# Antibody variants against a four-helix bundle copper-binding protein

The antibody Fv covered a largely helical, acidic surface of a four-helix bundle copper-binding protein from Verrucomicrobiota, including a short connecting loop and several hydrophobic side chains. All structures and binding outcomes were computed, not measured.

Target: MQAQHISAQQHVGVAKSAAEISKRTQNLAQVYSTLQFLERCVSACEVLADELGPETYTHPLHEHINECIVASENLSGAMVRESRFSIHYAEVCIAACANLADECVHAEAVTALRCAELCGDAIDMIRDDFAIASSN

Starting design: VH: EVQLVQSGAEVKKPGESLKISCKGSGYDFTEALIAWVRQMPGKGLEWMGMIRPKFDSSRYSPSFQGQVTISADKSITTAYLQWSSLKASDTAMYYCARGNLEEETSLAYWGQGTLVTVSS VL: DIVMTQTPLSSPVTLGQPASISCRSSQSLLYSKGDYYLSWLQQRPGQPPRLLIYKATNRASGVPDRFSGSGAGTDFTLKISRVEAEDVGVYYCMQYYDSPRTFGGGTKVEIK

Antibody residues carry H: (heavy) or L: (light) and are numbered sequentially along each chain. Unprefixed residues are the target's. Each variant was made from and compared with the baseline, the best design so far.

## H:Glu104Ile + L:Tyr96Glu

H:Glu104 in CDR-H3 lay against Glu108 and Ala109 and hydrogen-bonded to the Val110 backbone, while L:Tyr96 in CDR-L3 touched Glu108. The variant ranked far worse and had no reliable pose. Isoleucine cannot make a side-chain hydrogen bond, and the new glutamate may have repelled Glu108.

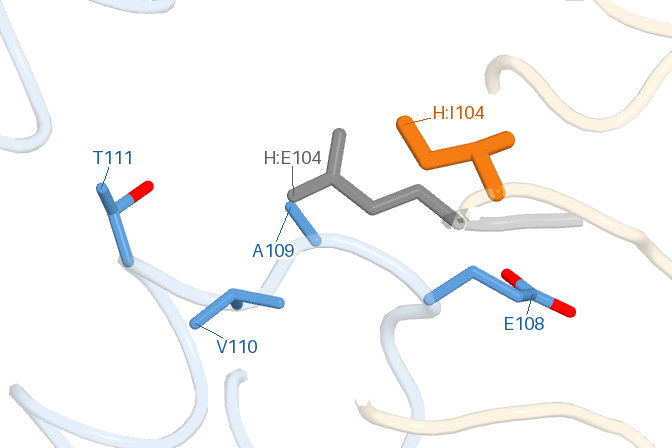
H:Glu104Ile is overlaid on the earlier pose near Glu108 and Val110, with the old side chain gray, the new orange and target residues blue. Only one of the repeated predictions is pictured each time, with dashes for its possible hydrogen bonds; the text follows the consensus of the predictions, so the two can differ.

## H:Arg52Phe + L:Lys33Arg

H:Arg52 in CDR-H2 hydrogen-bonded to the Val105 and Ala107 backbones and touched Leu113. L:Lys33 in CDR-L1 formed a salt bridge with Asp50. By the model, binding became far less likely. No dependable pose emerged, possibly because phenylalanine could not replace those hydrogen bonds.

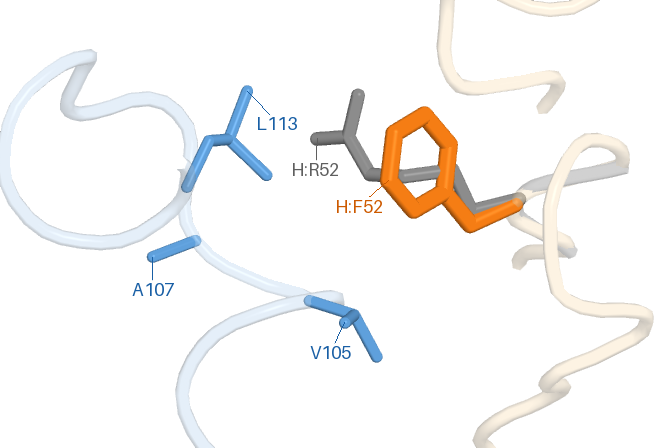
H:Arg52Phe is overlaid on the earlier pose beside Val105, Ala107 and Leu113.

## H:Arg52Tyr + L:Tyr96Val

These mutations replaced the same backbone-binding arginine and the tyrosine against Glu108. The pair ranked worse. Its placement was uncertain, so contacts offered no explanation.

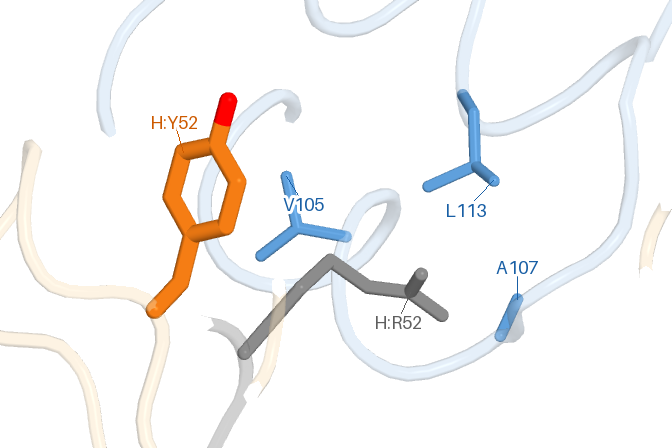
H:Arg52Tyr appears with Val105, Ala107 and Leu113.

## H:Glu104Asp

This mutation shortened the acid beside Glu108, Ala109 and Val110. The ranking was essentially unchanged, and glutamate stayed. Aspartate sat near the like-charged Glu51 but kept the Ala109 contact and Val110 backbone bond, which probably sufficed.

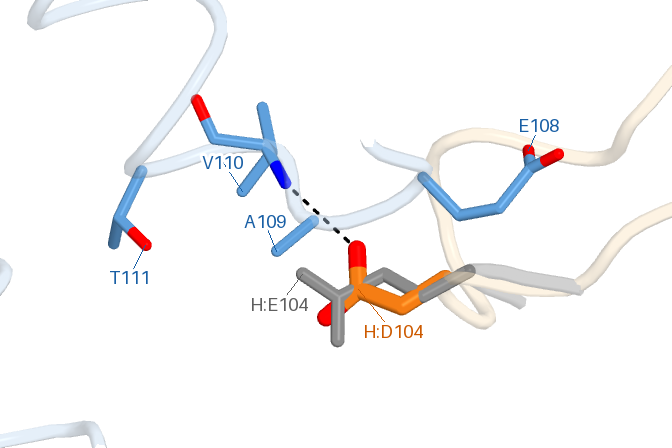
H:Glu104Asp appears with Glu108, Ala109 and Val110.

## H:Ser106Lys + L:Asp98Leu

H:Ser106 in CDR-H3 hydrogen-bonded to Glu108, and L:Asp98 in CDR-L3 sat near another acid, Glu103. The model judged this variant far less likely to bind and could not place it reliably. Lysine may have been too long for serine's space, although leucine could also have been responsible.

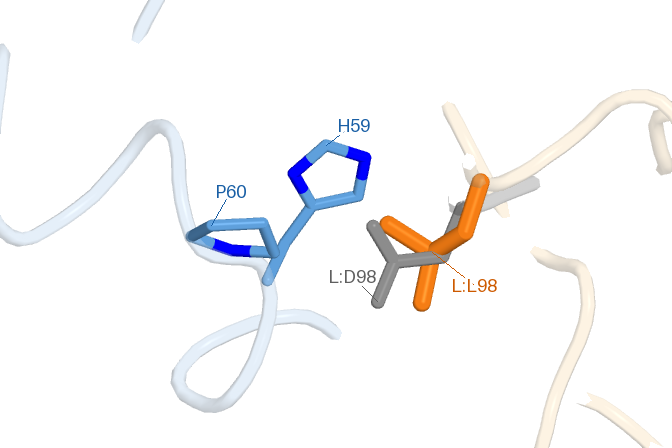
L:Asp98Leu appears with His59 and Pro60.

## H:Arg52Tyr + L:Asp98Ser

The arginine bonded to Val105 and Ala107 was replaced along with the aspartate near Glu103. This combination ranked better and became the baseline. H:Tyr52 rested on Val105, L:Ser98 grazed His59, and H:Lys54 lost its salt bridge to Glu117. Relief of repulsion near Glu103 plausibly helped, though neither mutation was isolated.

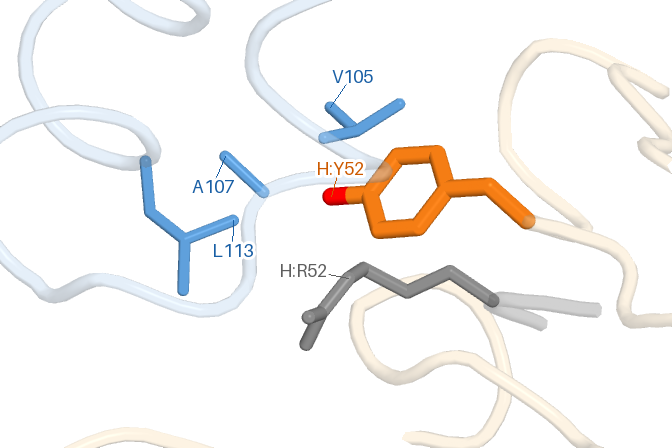
H:Arg52Tyr is shown beside Val105, Ala107 and Leu113.

## H:Glu31Arg + H:Lys54Arg

Neither H:Glu31 in CDR-H1 nor H:Lys54 in CDR-H2 had a steady target contact in the new baseline. Predicted binding became more likely, and both mutations were kept. H:Arg31 formed a salt bridge with Glu117, H:Arg54 paired with Glu117, Asp121 and Asp124, and H:Tyr52 gained a hydrogen bond to Glu117. Arginine's reach and broad charged tip probably suited this run of helical acids.

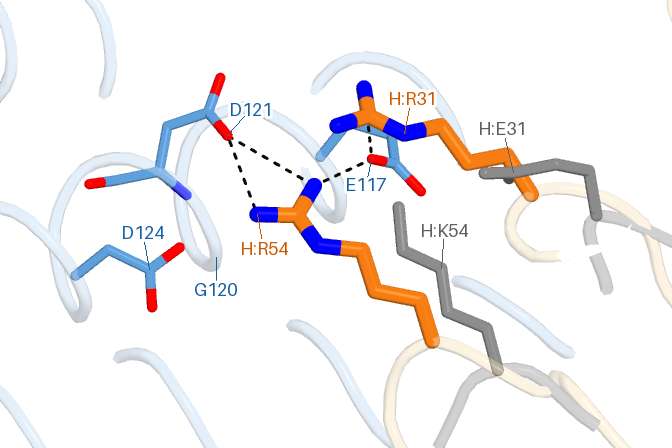
H:Glu31Arg + H:Lys54Arg appears with Glu117, Gly120, Asp121 and Asp124.

## H:Phe55Met

H:Phe55 in CDR-H2 covered Ala101, Val105, Ala116 and Gly120. Methionine ranked about level and was not adopted. It touched Ala101, Asp102 and Val105, suggesting that a flexible hydrophobic side chain could stand in for the ring.

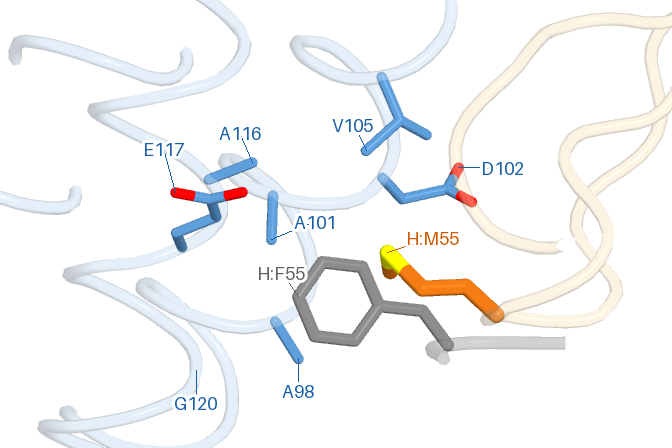
H:Phe55Met appears with Ala101, Val105, Ala116 and Gly120.

## H:Arg54Tyr + L:Tyr37His

H:Arg54 engaged the acids from Glu117 to Asp124, while L:Tyr37 in CDR-L1 skimmed Ala107, Glu108 and Ala109. The variant ranked worse. H:Tyr54 found no lasting partner and L:His37 remained marginal, making the lost salt bridges the likelier cause.

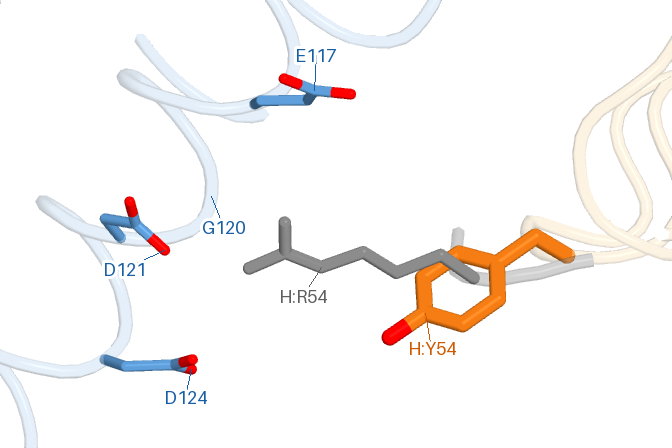
H:Arg54Tyr appears with Glu117, Asp121 and Asp124.

## H:Arg31Tyr + H:Ser57Lys

H:Arg31 paired with Glu117, and H:Ser57 in CDR-H2 hydrogen-bonded to Asp102 and His106. Binding was far less likely by the model, which gave no trustworthy pose. Losing the charge pair, crowding the serine's site, or both could explain this.

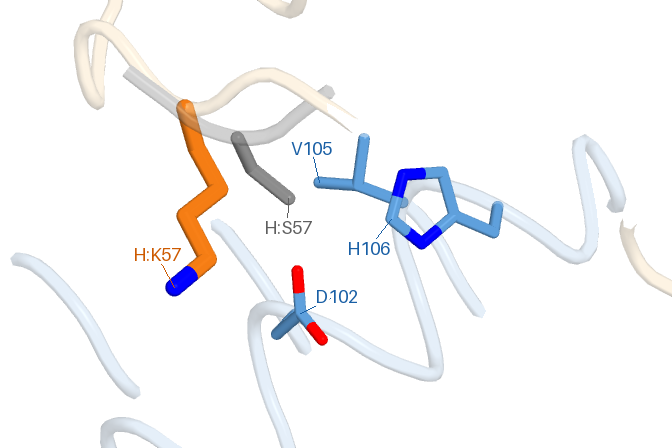
H:Ser57Lys appears with Asp102, Val105 and His106.

## H:Thr105Tyr

H:Thr105 in CDR-H3 only brushed Glu108. The ranking hardly moved, so threonine remained. Tyrosine reached Leu113 in a shifted pose, where H:Arg31 gained a salt bridge to Asp121 but H:Leu33 left His106 and Glu108. Gains and losses apparently cancelled.

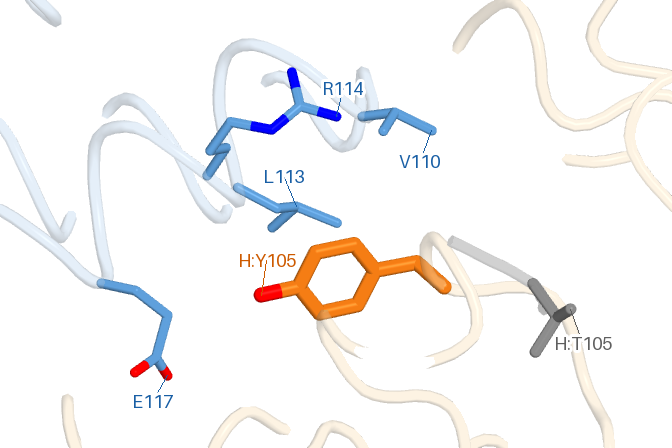
H:Thr105Tyr appears near Val110 and Leu113, with the old binder overlaid on the new pose.

## L:Tyr96Val

By this stage L:Tyr96 made only glancing contact with Glu108. Valine ranked better and entered the baseline. It packed against Glu108, as did L:Tyr37, and H:Asn100 gained a hydrogen bond to that residue's backbone. The smaller side chain may have let the target loop settle closer.

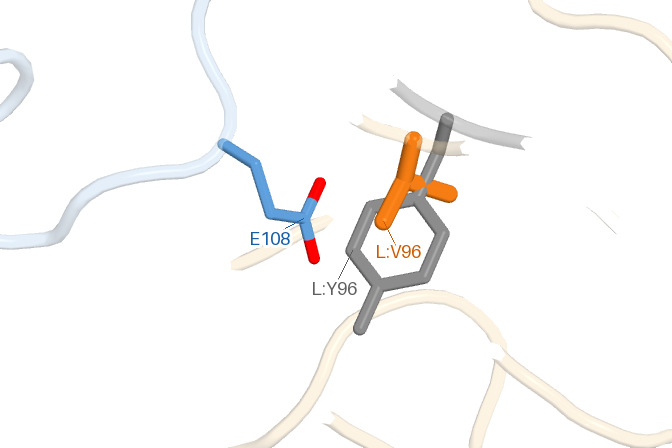
L:Tyr96Val appears with Glu108.

## H:Tyr52Arg

H:Tyr52 lay against Val105 and Leu113 and hydrogen-bonded to Glu117. Restoring arginine ranked far worse and left the pose unresolved. Because the starting design had accommodated arginine, context probably mattered: H:Arg31 and H:Arg54 may have made another positive charge here unfavorable.

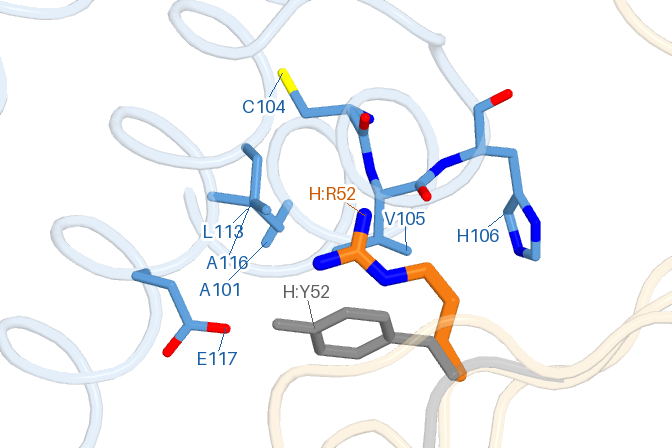
H:Tyr52Arg is overlaid on the earlier pose near Val105, Leu113 and Glu117.

## H:Arg31Tyr + L:Val96Tyr

H:Arg31 formed a salt bridge with Glu117, and L:Val96 sat against Glu108. The double tyrosine variant was predicted to be far less likely to bind. Both rings touched the same partners, but the salt bridge and the H:Asn100 backbone bond disappeared. Packing alone seemingly could not replace them.

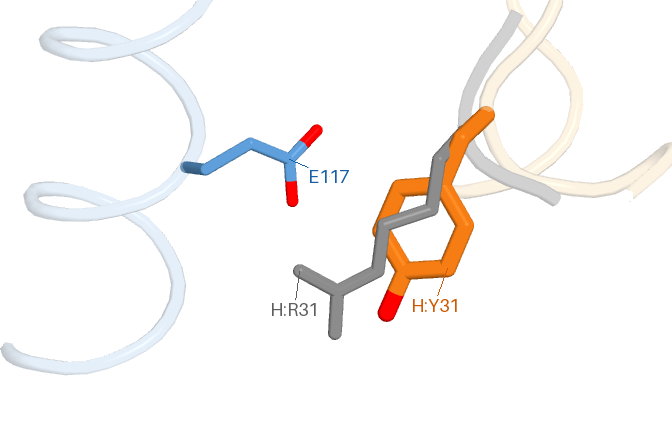
H:Arg31Tyr appears with Glu117.

## H:Ser58His + H:Arg59Tyr

In CDR-H2, H:Ser58 grazed His106, while H:Arg59 formed salt bridges with Asp102 and Glu103 and hydrogen-bonded to His106. The result ranked worse. H:His58 stayed peripheral and H:Tyr59 kept only the packing on His106, pointing to the lost polar interactions as the probable cost.

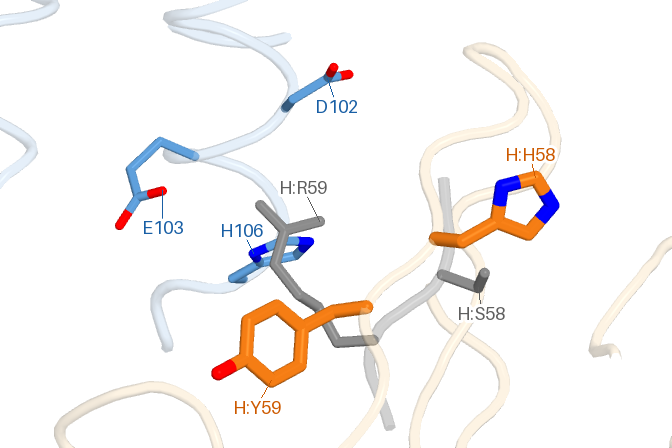
H:Ser58His + H:Arg59Tyr appears with Asp102, Glu103 and His106.

## H:Phe55Thr

The phenylalanine ring spanned Ala101, Val105, Ala116 and Gly120. With threonine, the design ranked far worse. The pose shifted, H:Thr55 merely brushed Asn136, and H:Tyr52 lost Leu113 and Glu117. Unlike methionine, threonine was probably too small and polar for this patch.

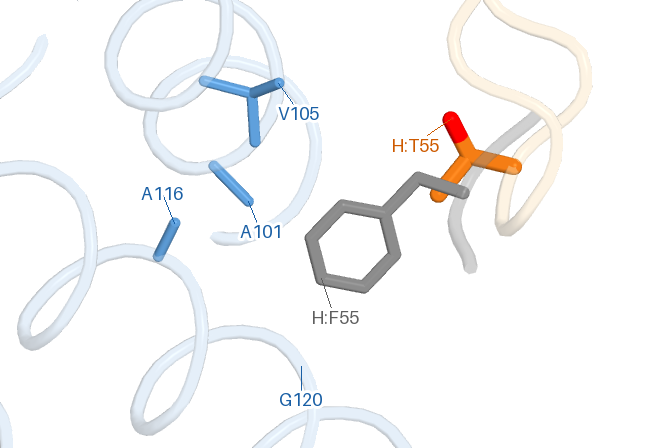
H:Phe55Thr appears with Ala101, Val105, Ala116 and Gly120.

## H:Glu31Arg + H:Arg52Tyr + H:Lys54Arg + L:Tyr96Val + L:Asp98Ser

The best design carried these mutations and ranked far better than the start, with moderate confidence in its predicted interface. It included H:Arg52Tyr + L:Tyr96Val, a pair that had ranked worse in the starting background.

Final design: VH: EVQLVQSGAEVKKPGESLKISCKGSGYDFTRALIAWVRQMPGKGLEWMGMIYPRFDSSRYSPSFQGQVTISADKSITTAYLQWSSLKASDTAMYYCARGNLEEETSLAYWGQGTLVTVSS VL: DIVMTQTPLSSPVTLGQPASISCRSSQSLLYSKGDYYLSWLQQRPGQPPRLLIYKATNRASGVPDRFSGSGAGTDFTLKISRVEAEDVGVYYCMQVYSSPRTFGGGTKVEIK

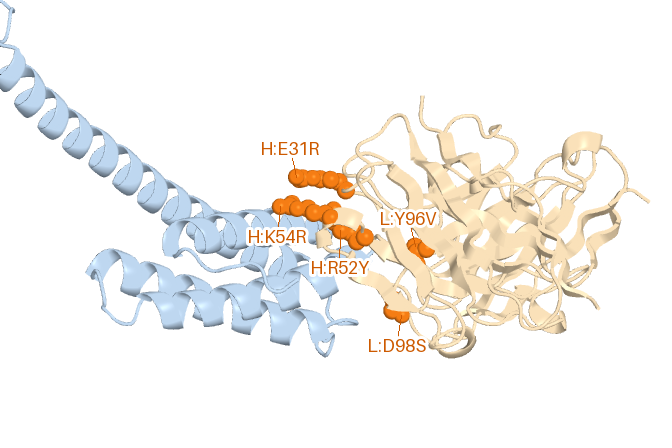
The final complex shows the target in pale blue, the binder in pale orange and the mutated side chains as orange spheres.

The predictions favored arginines facing the target's acids: H:Arg31 at Glu117, H:Arg54 across Glu117, Asp121 and Asp124, and H:Arg59 at Asp102 and Glu103, although this evidence came from paired mutations. Around Val105, they favored a sizeable hydrophobic residue at H:55, phenylalanine or methionine, and tyrosine at H:52 in the final background. At Glu108, they preferred compact L:Val96, alongside polar contacts from H:Asn100, H:Ser106 and L:Arg101.

They argued against a small polar residue at H:55 and against returning arginine to H:52. More tentatively, they disfavored acids at L:96 and L:98, and lysines replacing the hydrogen-bonding H:Ser57 and H:Ser106. Even on this acidic surface, positive charge appeared useful only where it had room to reach a partner.